The target was a GrpB family protein from Actinomycetes, possibly a single domain of it. The site spanned two helices and neighbouring loops, a largely nonpolar surface with a few polar and charged side chains.

Target sequence: MPFPDEVRPVAAVDYRPEWPGEFERLSEQLRGALGDLPVAIDHVGSTSVPGLPAKDCIDMQVRVRSIDETRDGALFAAIGFRCRPEPWNHVEVPGGIRCRKLVFAPPIGARPCNVHLRVGAGPNARYALLFRDYL

Starting antibody Fv: VH: EVQLLESGGGLVQPGGSLRLSCAASGFTISNYRMSWVRQAPGKGLELVSDINVPLFNGATYYSDSVKDRFTISRDDSKNTLYLQMNSLRAEDTAVYYCTVSRLFKFAYWGQGTLVTVSS VL: DIQLTQSPSSLSASVGDRVTITCRASQSVDLEDFLKIHWYQQKPGKAPKLLIYRADNLESGVPSRFSGSGSGTDFTLTISSLQPEDFATYYCQHQSLTPATFGGGTKVEIK

Folding the sequences together gives this model.
């Protein structure tokens, strides 16, 4: 569920060549704020697949050694991100294996994006990358 | 190698203006929260202003002592942070440091530039 | 606003002494162990140098005689065996989404 300030794209748009560059800038700024806590920051979702129509919202995956290192995501709140509260945003079941995750909306007024916080060794993080690469 | 090099300090009369510059190398300033911290002679450290990255709306902060007189900005093409100081007062006399915030700490500092405001 | 109060404001000690400096926050800064406080050393005519981050983490290249501790509102910087090069002023600092604040400083003088 979007927050009240988020202008949700009504429909998918044709692929935009600037999406990879936008991801790179967002990723660098996020790593600047988080330091060396992330193991990796990945471009995921439909905007990460060249030529694929998508909603104009950059999906990012932040891989960490454990969600506990972020104090259950409180670090993201401390830098201005907003945890999406719905229970379906907090768990994934790739291949029947229950994986915890968190999802964050950006600060009010920022470039539309979603941050998926996942354990780097977890199957859900690997699945997100495999899904991107399959497409 | 990360380096921050301040310039533009000097002697100025009350009511005057100066623009401080901070040239950065070894990192891209548009990816980091950048700050000006000053230190009056014989006194402690005081945050003057900071500017955040576009991900955080480029949000700016000014201490109450400088609000409406100072303007922080950056020029990404020159990798340079600026502080425009107008309506200067004697109490603005200080060494001005450029520094970068990473995970809420200041790991890199410039050498400082002295601003002296006296008649 | 978070206010940081350092004590003492100055002290004198001999080489080899154990020195303890405190920083008290006006309210808890121990949000999730990520925000706490940081310690800086400043020598005359030089910029501050980060020593300890998040209360108890030693910055790379800082001698092991420096250590930090504390949580909530009360934090401590300790120099286990004071050396002549430790003559300096020490500052604590906190920052979150809100602007950074510094303690008033503690000047350490060698007898």
């Amino acid at each position: 569920m979007p927050f009240p300030d988020e202008v949700r794209p009504v429909a998918a748009v044709d692929y935009r060549p600037e999406w990879p560059g936008e991801f790179e800038r967002l990723s660098e700024q996020l790593r600047g704020a988080l330091g060396d806590l992330p193991v990796a920051i990945d471009h995921v979702g439909s905007t990460s697949v060249p030529g694929l129509p998508a909603k104009d919202c950059i999906d990012m995956q932040v891989r960490v050694r454990s969600i506990d290192e972020t104090r259950d995501g409180a670090l993201f709140a401390a830098i201005g991100f907003r945890c999406r509260p719905e229970p379906w945003n907090h768990v994934e079941v790739p291949g029947g294996i229950r994986c915890r995750k968190l999802v964050f909306a950006p600060p009010i007024g920022a470039r539309p994006c979603n941050v998926h916080l996942r354990v780097g060794a977890g199957p859900n993080a690997r699945y997100a990358l495999l899904f991107r690469d399959y497409l | 190698e990360v380096q921050l090099l301040e310039s533009g300090g000097g002697l100025v009369q009350p009511g005057g203006s100066l623009r401080l510059s901070c040239a950065a190398s070894g990192f891209t300033i548009s990816n980091y929260r950048m700050s000006w911290v000053r230190q009056a002679p014989g006194k402690g450290l005081e945050l003057v202003s900071d500017i955040n990255v576009p991900l955080f709306n480029g949000a700016t902060y000014y201490s109450d002592s400088v609000k409406d007189r100072f303007t922080i900005s950056r020029d990404d093409s020159k990798n340079t942070l600026y502080l425009q100081m107008n309506s200067l007062r004697a109490e603005d006399t200080a060494v001005y440091y450029c520094t970068v915030s990473r995970l809420f700490k200041f790991a890199y500092w410039g050498q400082g530039t002295l601003v002296t405001v006296s008649s | 606003d978070i206010q940081l109060t350092q004590s003492p404001s100055s002290l004198s000690a001999s080489v080899g002494d154990r020195v303890t400096i405190t920083c008290r926050a006006s309210q808890s800064v121990d949000l999730e162990d990520f925000l706490k406080i940081h310690w800086y050393q400043q020598k005359p005519g030089k910029a501050p140098k980060l020593l300890i981050y998040r209360a108890d983490n030693l910055e790379s290249g800082v001698p092991s005689r420096f250590s930090g501790s504390g949580s909530g509102t009360d934090f401590t910087l300790t120099i286990s065996s004071l050396q002549p090069e430790d003559f300096a002023t020490y500052y604590c600092q906190h920052q979150s989404l809100t602007p950074a604040t510094f303690g008033g400083g503690t000047k350490v003088e060698i007898k």

Residues are numbered sequentially along each chain. Antibody residues are marked heavy or light, and all others belong to the target. Every structure and binding effect described here was computed, not measured. Each trial was compared with the parent sequence, the best design up to that point.

Trial 1 combined heavy R102K with light K36F. Heavy Arg102 had rested against Gly35, while light Lys36 had no steady target contact. The pair was predicted to boost binding and was carried forward. Heavy Lys102 only grazed Gly32, but light Phe36 packed on Ala78. Covering that small nonpolar residue with a ring plausibly helped, though neither mutation was tested alone.

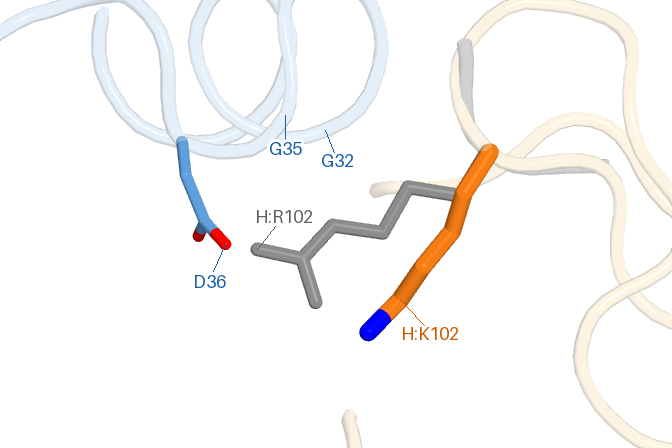
Heavy R102K near Gly32, Gly35 and Asp36, with the old side chain gray, the new one orange and target residues blue. Dashes in these pictures mark polar contacts in a single prediction; the text goes by what most predictions agree on, which may be fewer bonds.

Trial 2 made heavy V53L in CDR-H2, where the valine lay against Gln29. The result was a large predicted loss. No reliable binding pose emerged, suggesting that the longer leucine was a poor fit beside this helix.

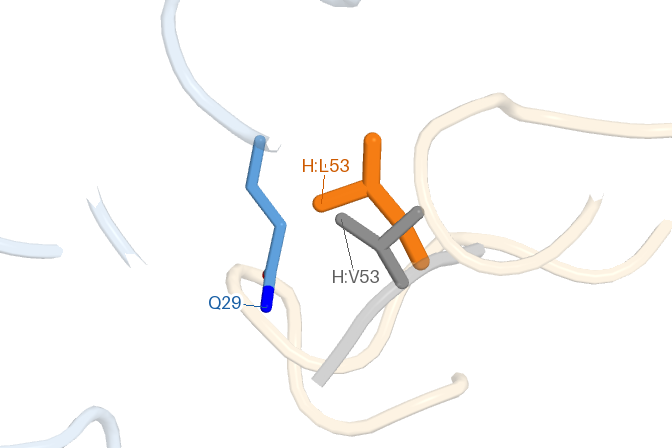
Heavy V53L beside Gln29.

In trial 3, heavy V53Y replaced the same Gln29 contact with an aromatic ring. This was predicted to diminish binding sharply, and the complex could not be modelled with confidence. Tyrosine may have been too bulky for the space valine occupied.

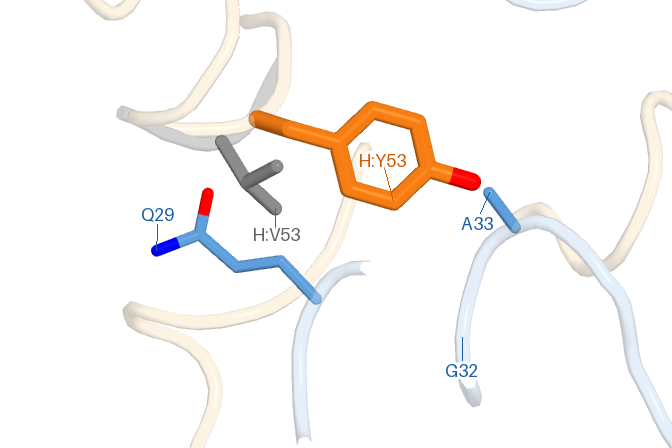
Heavy V53Y with Gln29, Gly32 and Ala33.

Trial 4 brought together heavy G58S, heavy F104L and light N57K. Of the original residues, only heavy Phe104 had steady contacts, with Ala78 and Ile79. The set gave a predicted gain and joined the parent sequence. Heavy Leu104 kept both contacts, the other two positions still had none, and light Leu97 gained a backbone-to-backbone hydrogen bond with Ala78. The smaller leucine may have let the light chain settle against that helix, but the credit could not be divided among the mutations.

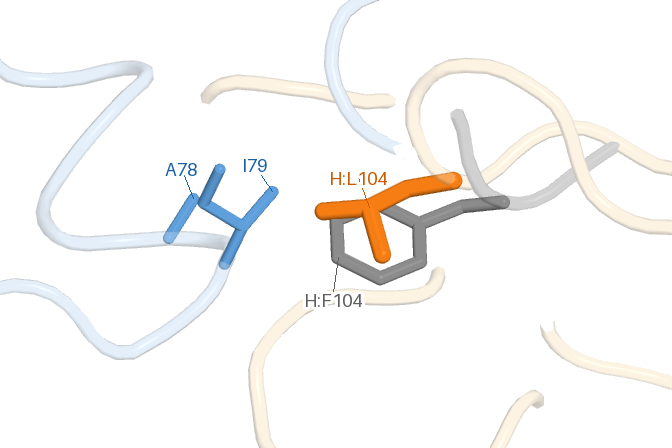
Heavy F104L against Ala78 and Ile79.

Trial 5 paired heavy N31L with light F36Y. Heavy Asn31 had touched Glu28, and light Phe36 had covered Ala78. A large loss of binding was predicted, with no dependable pose. Leucine would have removed a polar group beside an acid, and tyrosine would have added a hydroxyl near a nonpolar patch. Either could have been responsible.

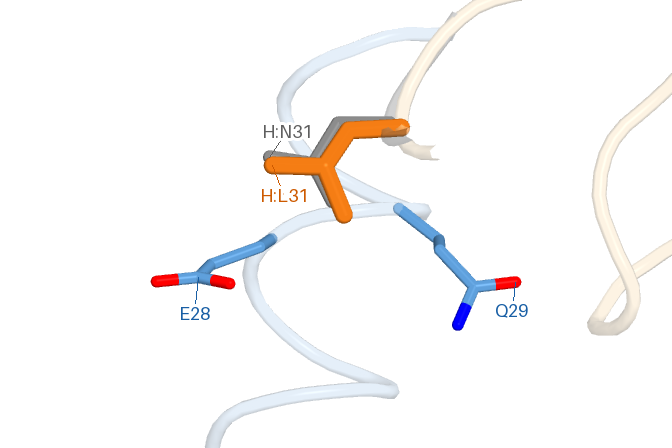
Heavy N31L near Glu28 and Gln29.

Trial 6 tested heavy L55F, heavy L104F and light S96D. Heavy Leu55 had packed against Gln29, Leu30 and Phe81, with a backbone hydrogen bond to Gln29. Heavy Leu104 lay on Ala78 and Ile79, and light Ser96 brushed Ala78. Together the mutations were predicted to diminish binding greatly, leaving the pose uncertain. Phenylalanine had been accommodated at heavy 104 before, so crowding at heavy 55 or a new charge beside Ala78 seemed likelier causes.

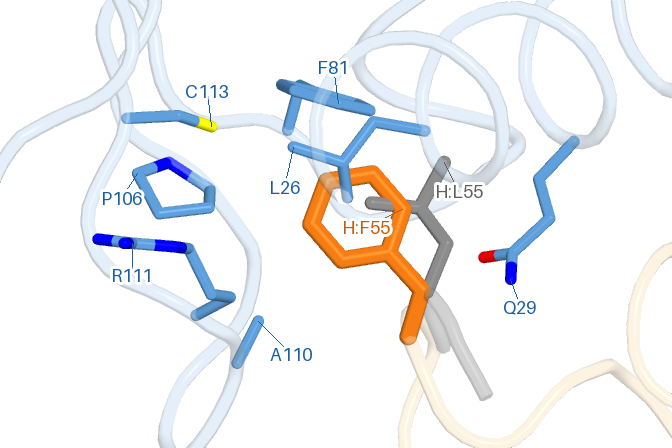
Heavy L55F among Leu26, Gln29, Phe81, Pro106, Ala110, Arg111 and Cys113.

Trial 7 introduced light L35H and light R54Y. Light Leu35 had made only glancing contact with Arg71, and light Arg54 had no steady partner. The predicted loss was large, and no convincing pose was found. Such sparse contacts did not explain the result, though these residues may have supported the shape of the light-chain loops.

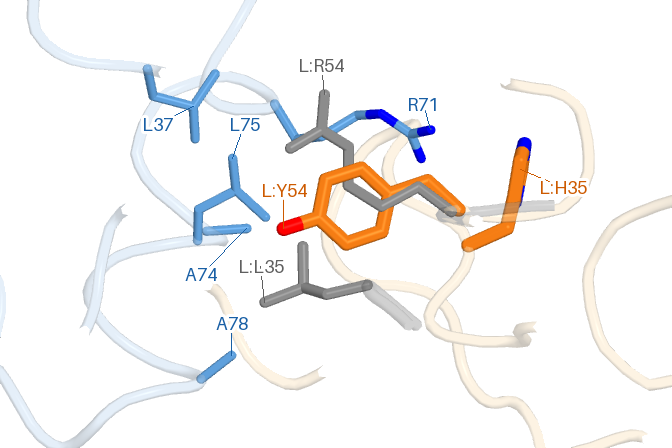
Light L35H and R54Y, laid onto the parent's pose, with Leu37, Arg71, Ala74, Leu75 and Ala78.

Trial 8 made heavy Y32T, L55K and F56I. Heavy Tyr32 had covered Gly32, heavy Leu55 had engaged Gln29, Leu30 and Phe81, and heavy Phe56 had touched Ala33, Ile79, Phe81 and Pro107. The combination was predicted to diminish binding severely and yielded no trustworthy pose. Removing two rings while placing a charge among nonpolar residues probably disrupted the packing, although no single mutation could be blamed.

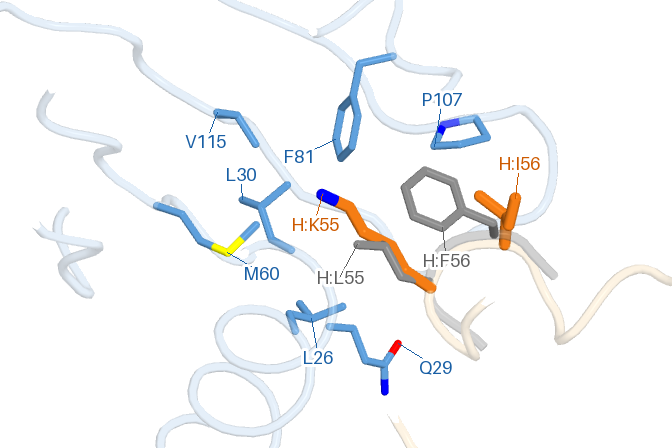
Heavy L55K and F56I, laid onto the parent's pose, with Leu26, Gln29, Leu30, Met60, Phe81, Pro107 and Val115.

Trial 9 applied heavy V53L, at the Gln29 contact, to the parent sequence from trial 4. It produced a predicted loss. This time a pose was obtained, with the leucine still on Gln29. Heavy Phe56, however, left Ala33 and reached Gly80, while light Leu97 lost its own contact with Gly80. The added bulk appeared to shift the neighbouring residues.

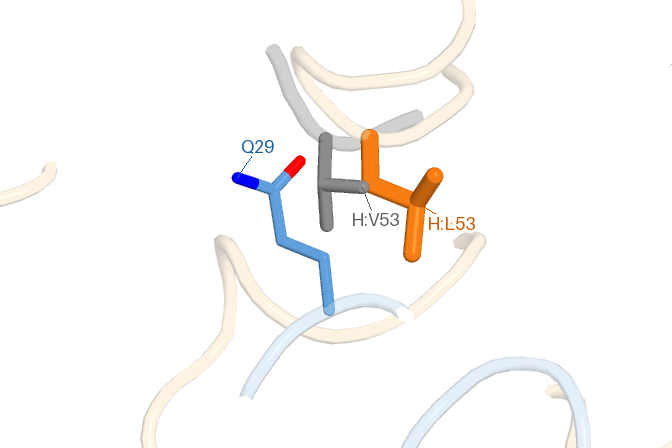
Heavy V53L next to Gln29.

Trial 10 combined heavy P54E, light V29I and light F36R. Heavy Pro54 had rested on Gln29 and light Phe36 on Ala78, while light Val29 had no steady contact. These mutations were predicted to diminish binding. Heavy Glu54 only skimmed Arg25 and Gln29, light Ile29 remained out of contact, and light Arg36 still reached Ala78. Losing proline's rigidity and packing, or putting a charge over alanine, could each have contributed.

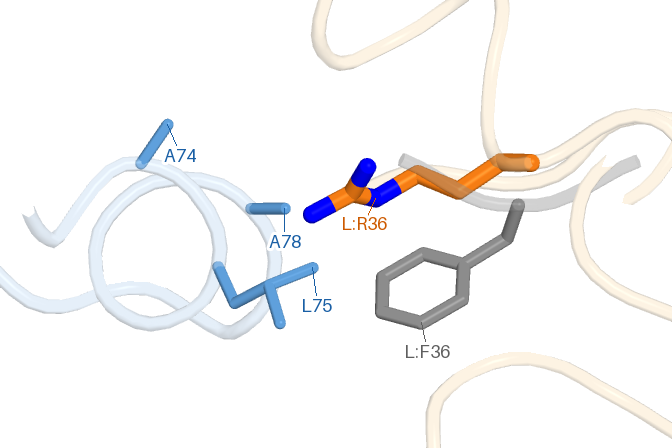
Light F36R with Ala74, Leu75 and Ala78.

Trial 11 made heavy S101T in CDR-H3, where the serine barely reached Gly32. The mutation was predicted to boost binding and entered the parent sequence. Threonine touched Gly32 just as lightly, so target contacts did not account for the gain. Its branched side chain may have steadied the loop.

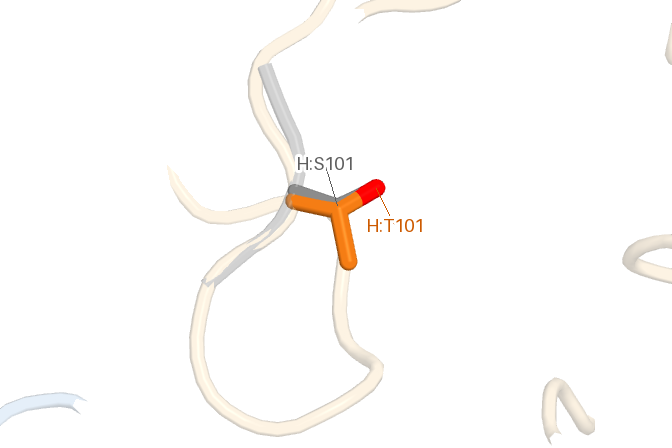
Heavy S101T, with no target residue close enough to be drawn.

Trial 12 coupled heavy V53L with light V29L, changing one valine that touched Gln29 and another with no steady contact. A large predicted loss followed. Heavy Leu53 stayed on Gln29 and light Leu29 found no partner. As in trial 9, heavy Phe56 traded Ala33 for Gly80 and light Leu97 lost Gly80, suggesting a similar displacement. Light Phe34 gained contact with Leu75, evidently too little to compensate.

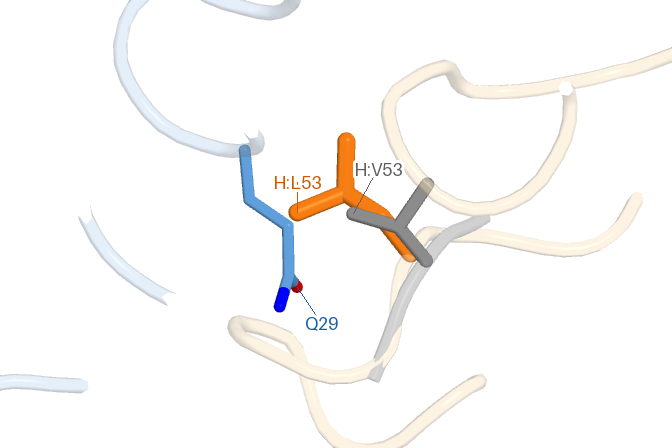
Heavy V53L against Gln29.

Trial 13 tested heavy V53L alone, again at the Gln29 contact, in the parent sequence carrying heavy Thr101. It was predicted to diminish binding substantially. The leucine kept its Gln29 contact and heavy Phe56 gained Gly80. That small change did not explain so large a loss, but the repeated pattern suggested that this position needed valine's compact shape.

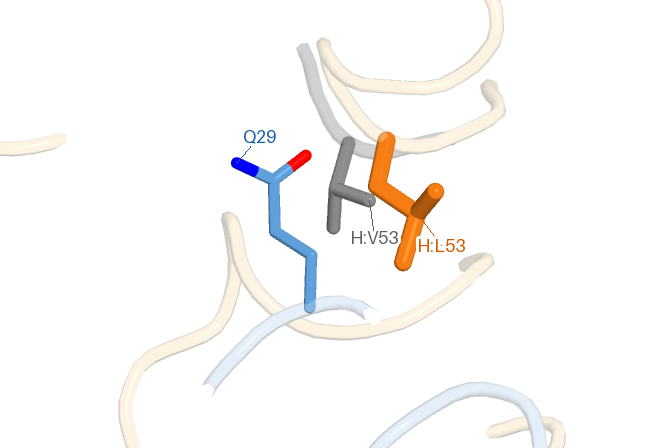
Heavy V53L alongside Gln29.

Trial 14 made heavy L55Y, replacing the leucine that packed on Gln29, Leu30 and Phe81 and hydrogen-bonded to Gln29 through its backbone. The predicted loss was large, with no credible pose. Together with the variants bearing phenylalanine or lysine here, this suggested a snug nonpolar space suited to leucine.

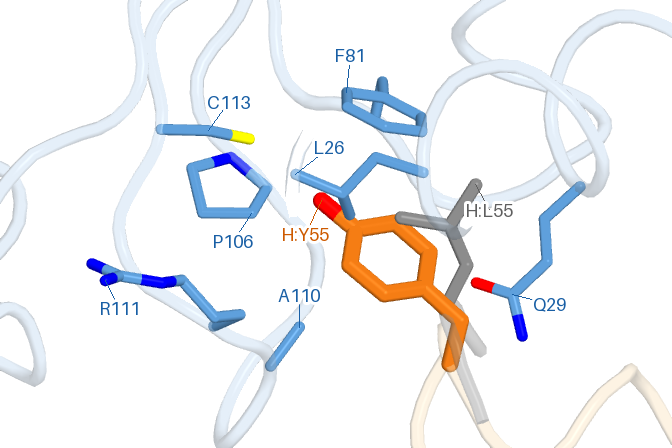
Heavy L55Y among Leu26, Gln29, Phe81, Pro106, Ala110, Arg111 and Cys113.

The best design came from trial 11 and carried heavy G58S, S101T, R102K and F104L with light K36F and N57K. It showed a large predicted gain in binding over the start, and its interface was modelled with confidence.

Final sequence: VH: EVQLLESGGGLVQPGGSLRLSCAASGFTISNYRMSWVRQAPGKGLELVSDINVPLFNSATYYSDSVKDRFTISRDDSKNTLYLQMNSLRAEDTAVYYCTVTKLLKFAYWGQGTLVTVSS VL: DIQLTQSPSSLSASVGDRVTITCRASQSVDLEDFLFIHWYQQKPGKAPKLLIYRADKLESGVPSRFSGSGSGTDFTLTISSLQPEDFATYYCQHQSLTPATFGGGTKVEIK

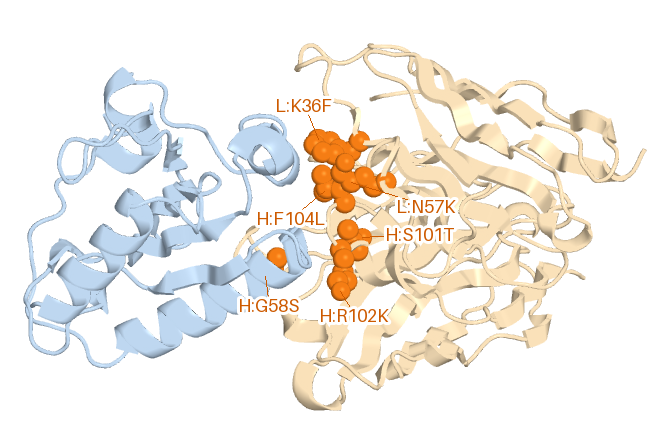
The whole final complex, with the target pale blue, the binder pale orange and side chains that differ from the start as orange spheres.

Overall, the predictions favored closely fitted nonpolar side chains across both helices. CDR-H2 carried much of the interface, with compact heavy Val53 and Pro54 on Gln29, aliphatic heavy Leu55 against Leu30 and Phe81, and aromatic heavy Phe56 spanning Ala33, Ile79, Phe81 and Pro107. Heavy Leu103 lay on Leu34 and Leu75, while heavy Leu104 and light Phe34, Phe36 and Leu97 covered the helical stretch from Arg71 to Ile79. Hydrogen bonds to the target's backbone complemented this packing, linking heavy Asn57 to Ile108 and Ala110, heavy Leu103 to Ala33, and light Leu97 to Ala78.

The clearest things to avoid, according to the predictions, were side chains larger than valine at heavy 53 and tyrosine at heavy 55. More tentatively, since the evidence came from combined mutations, they favored keeping polar heavy Asn31 beside Glu28, retaining the rings at heavy 32 and 56, and keeping new charges and hydroxyls away from Ala78 and the space around heavy Leu55.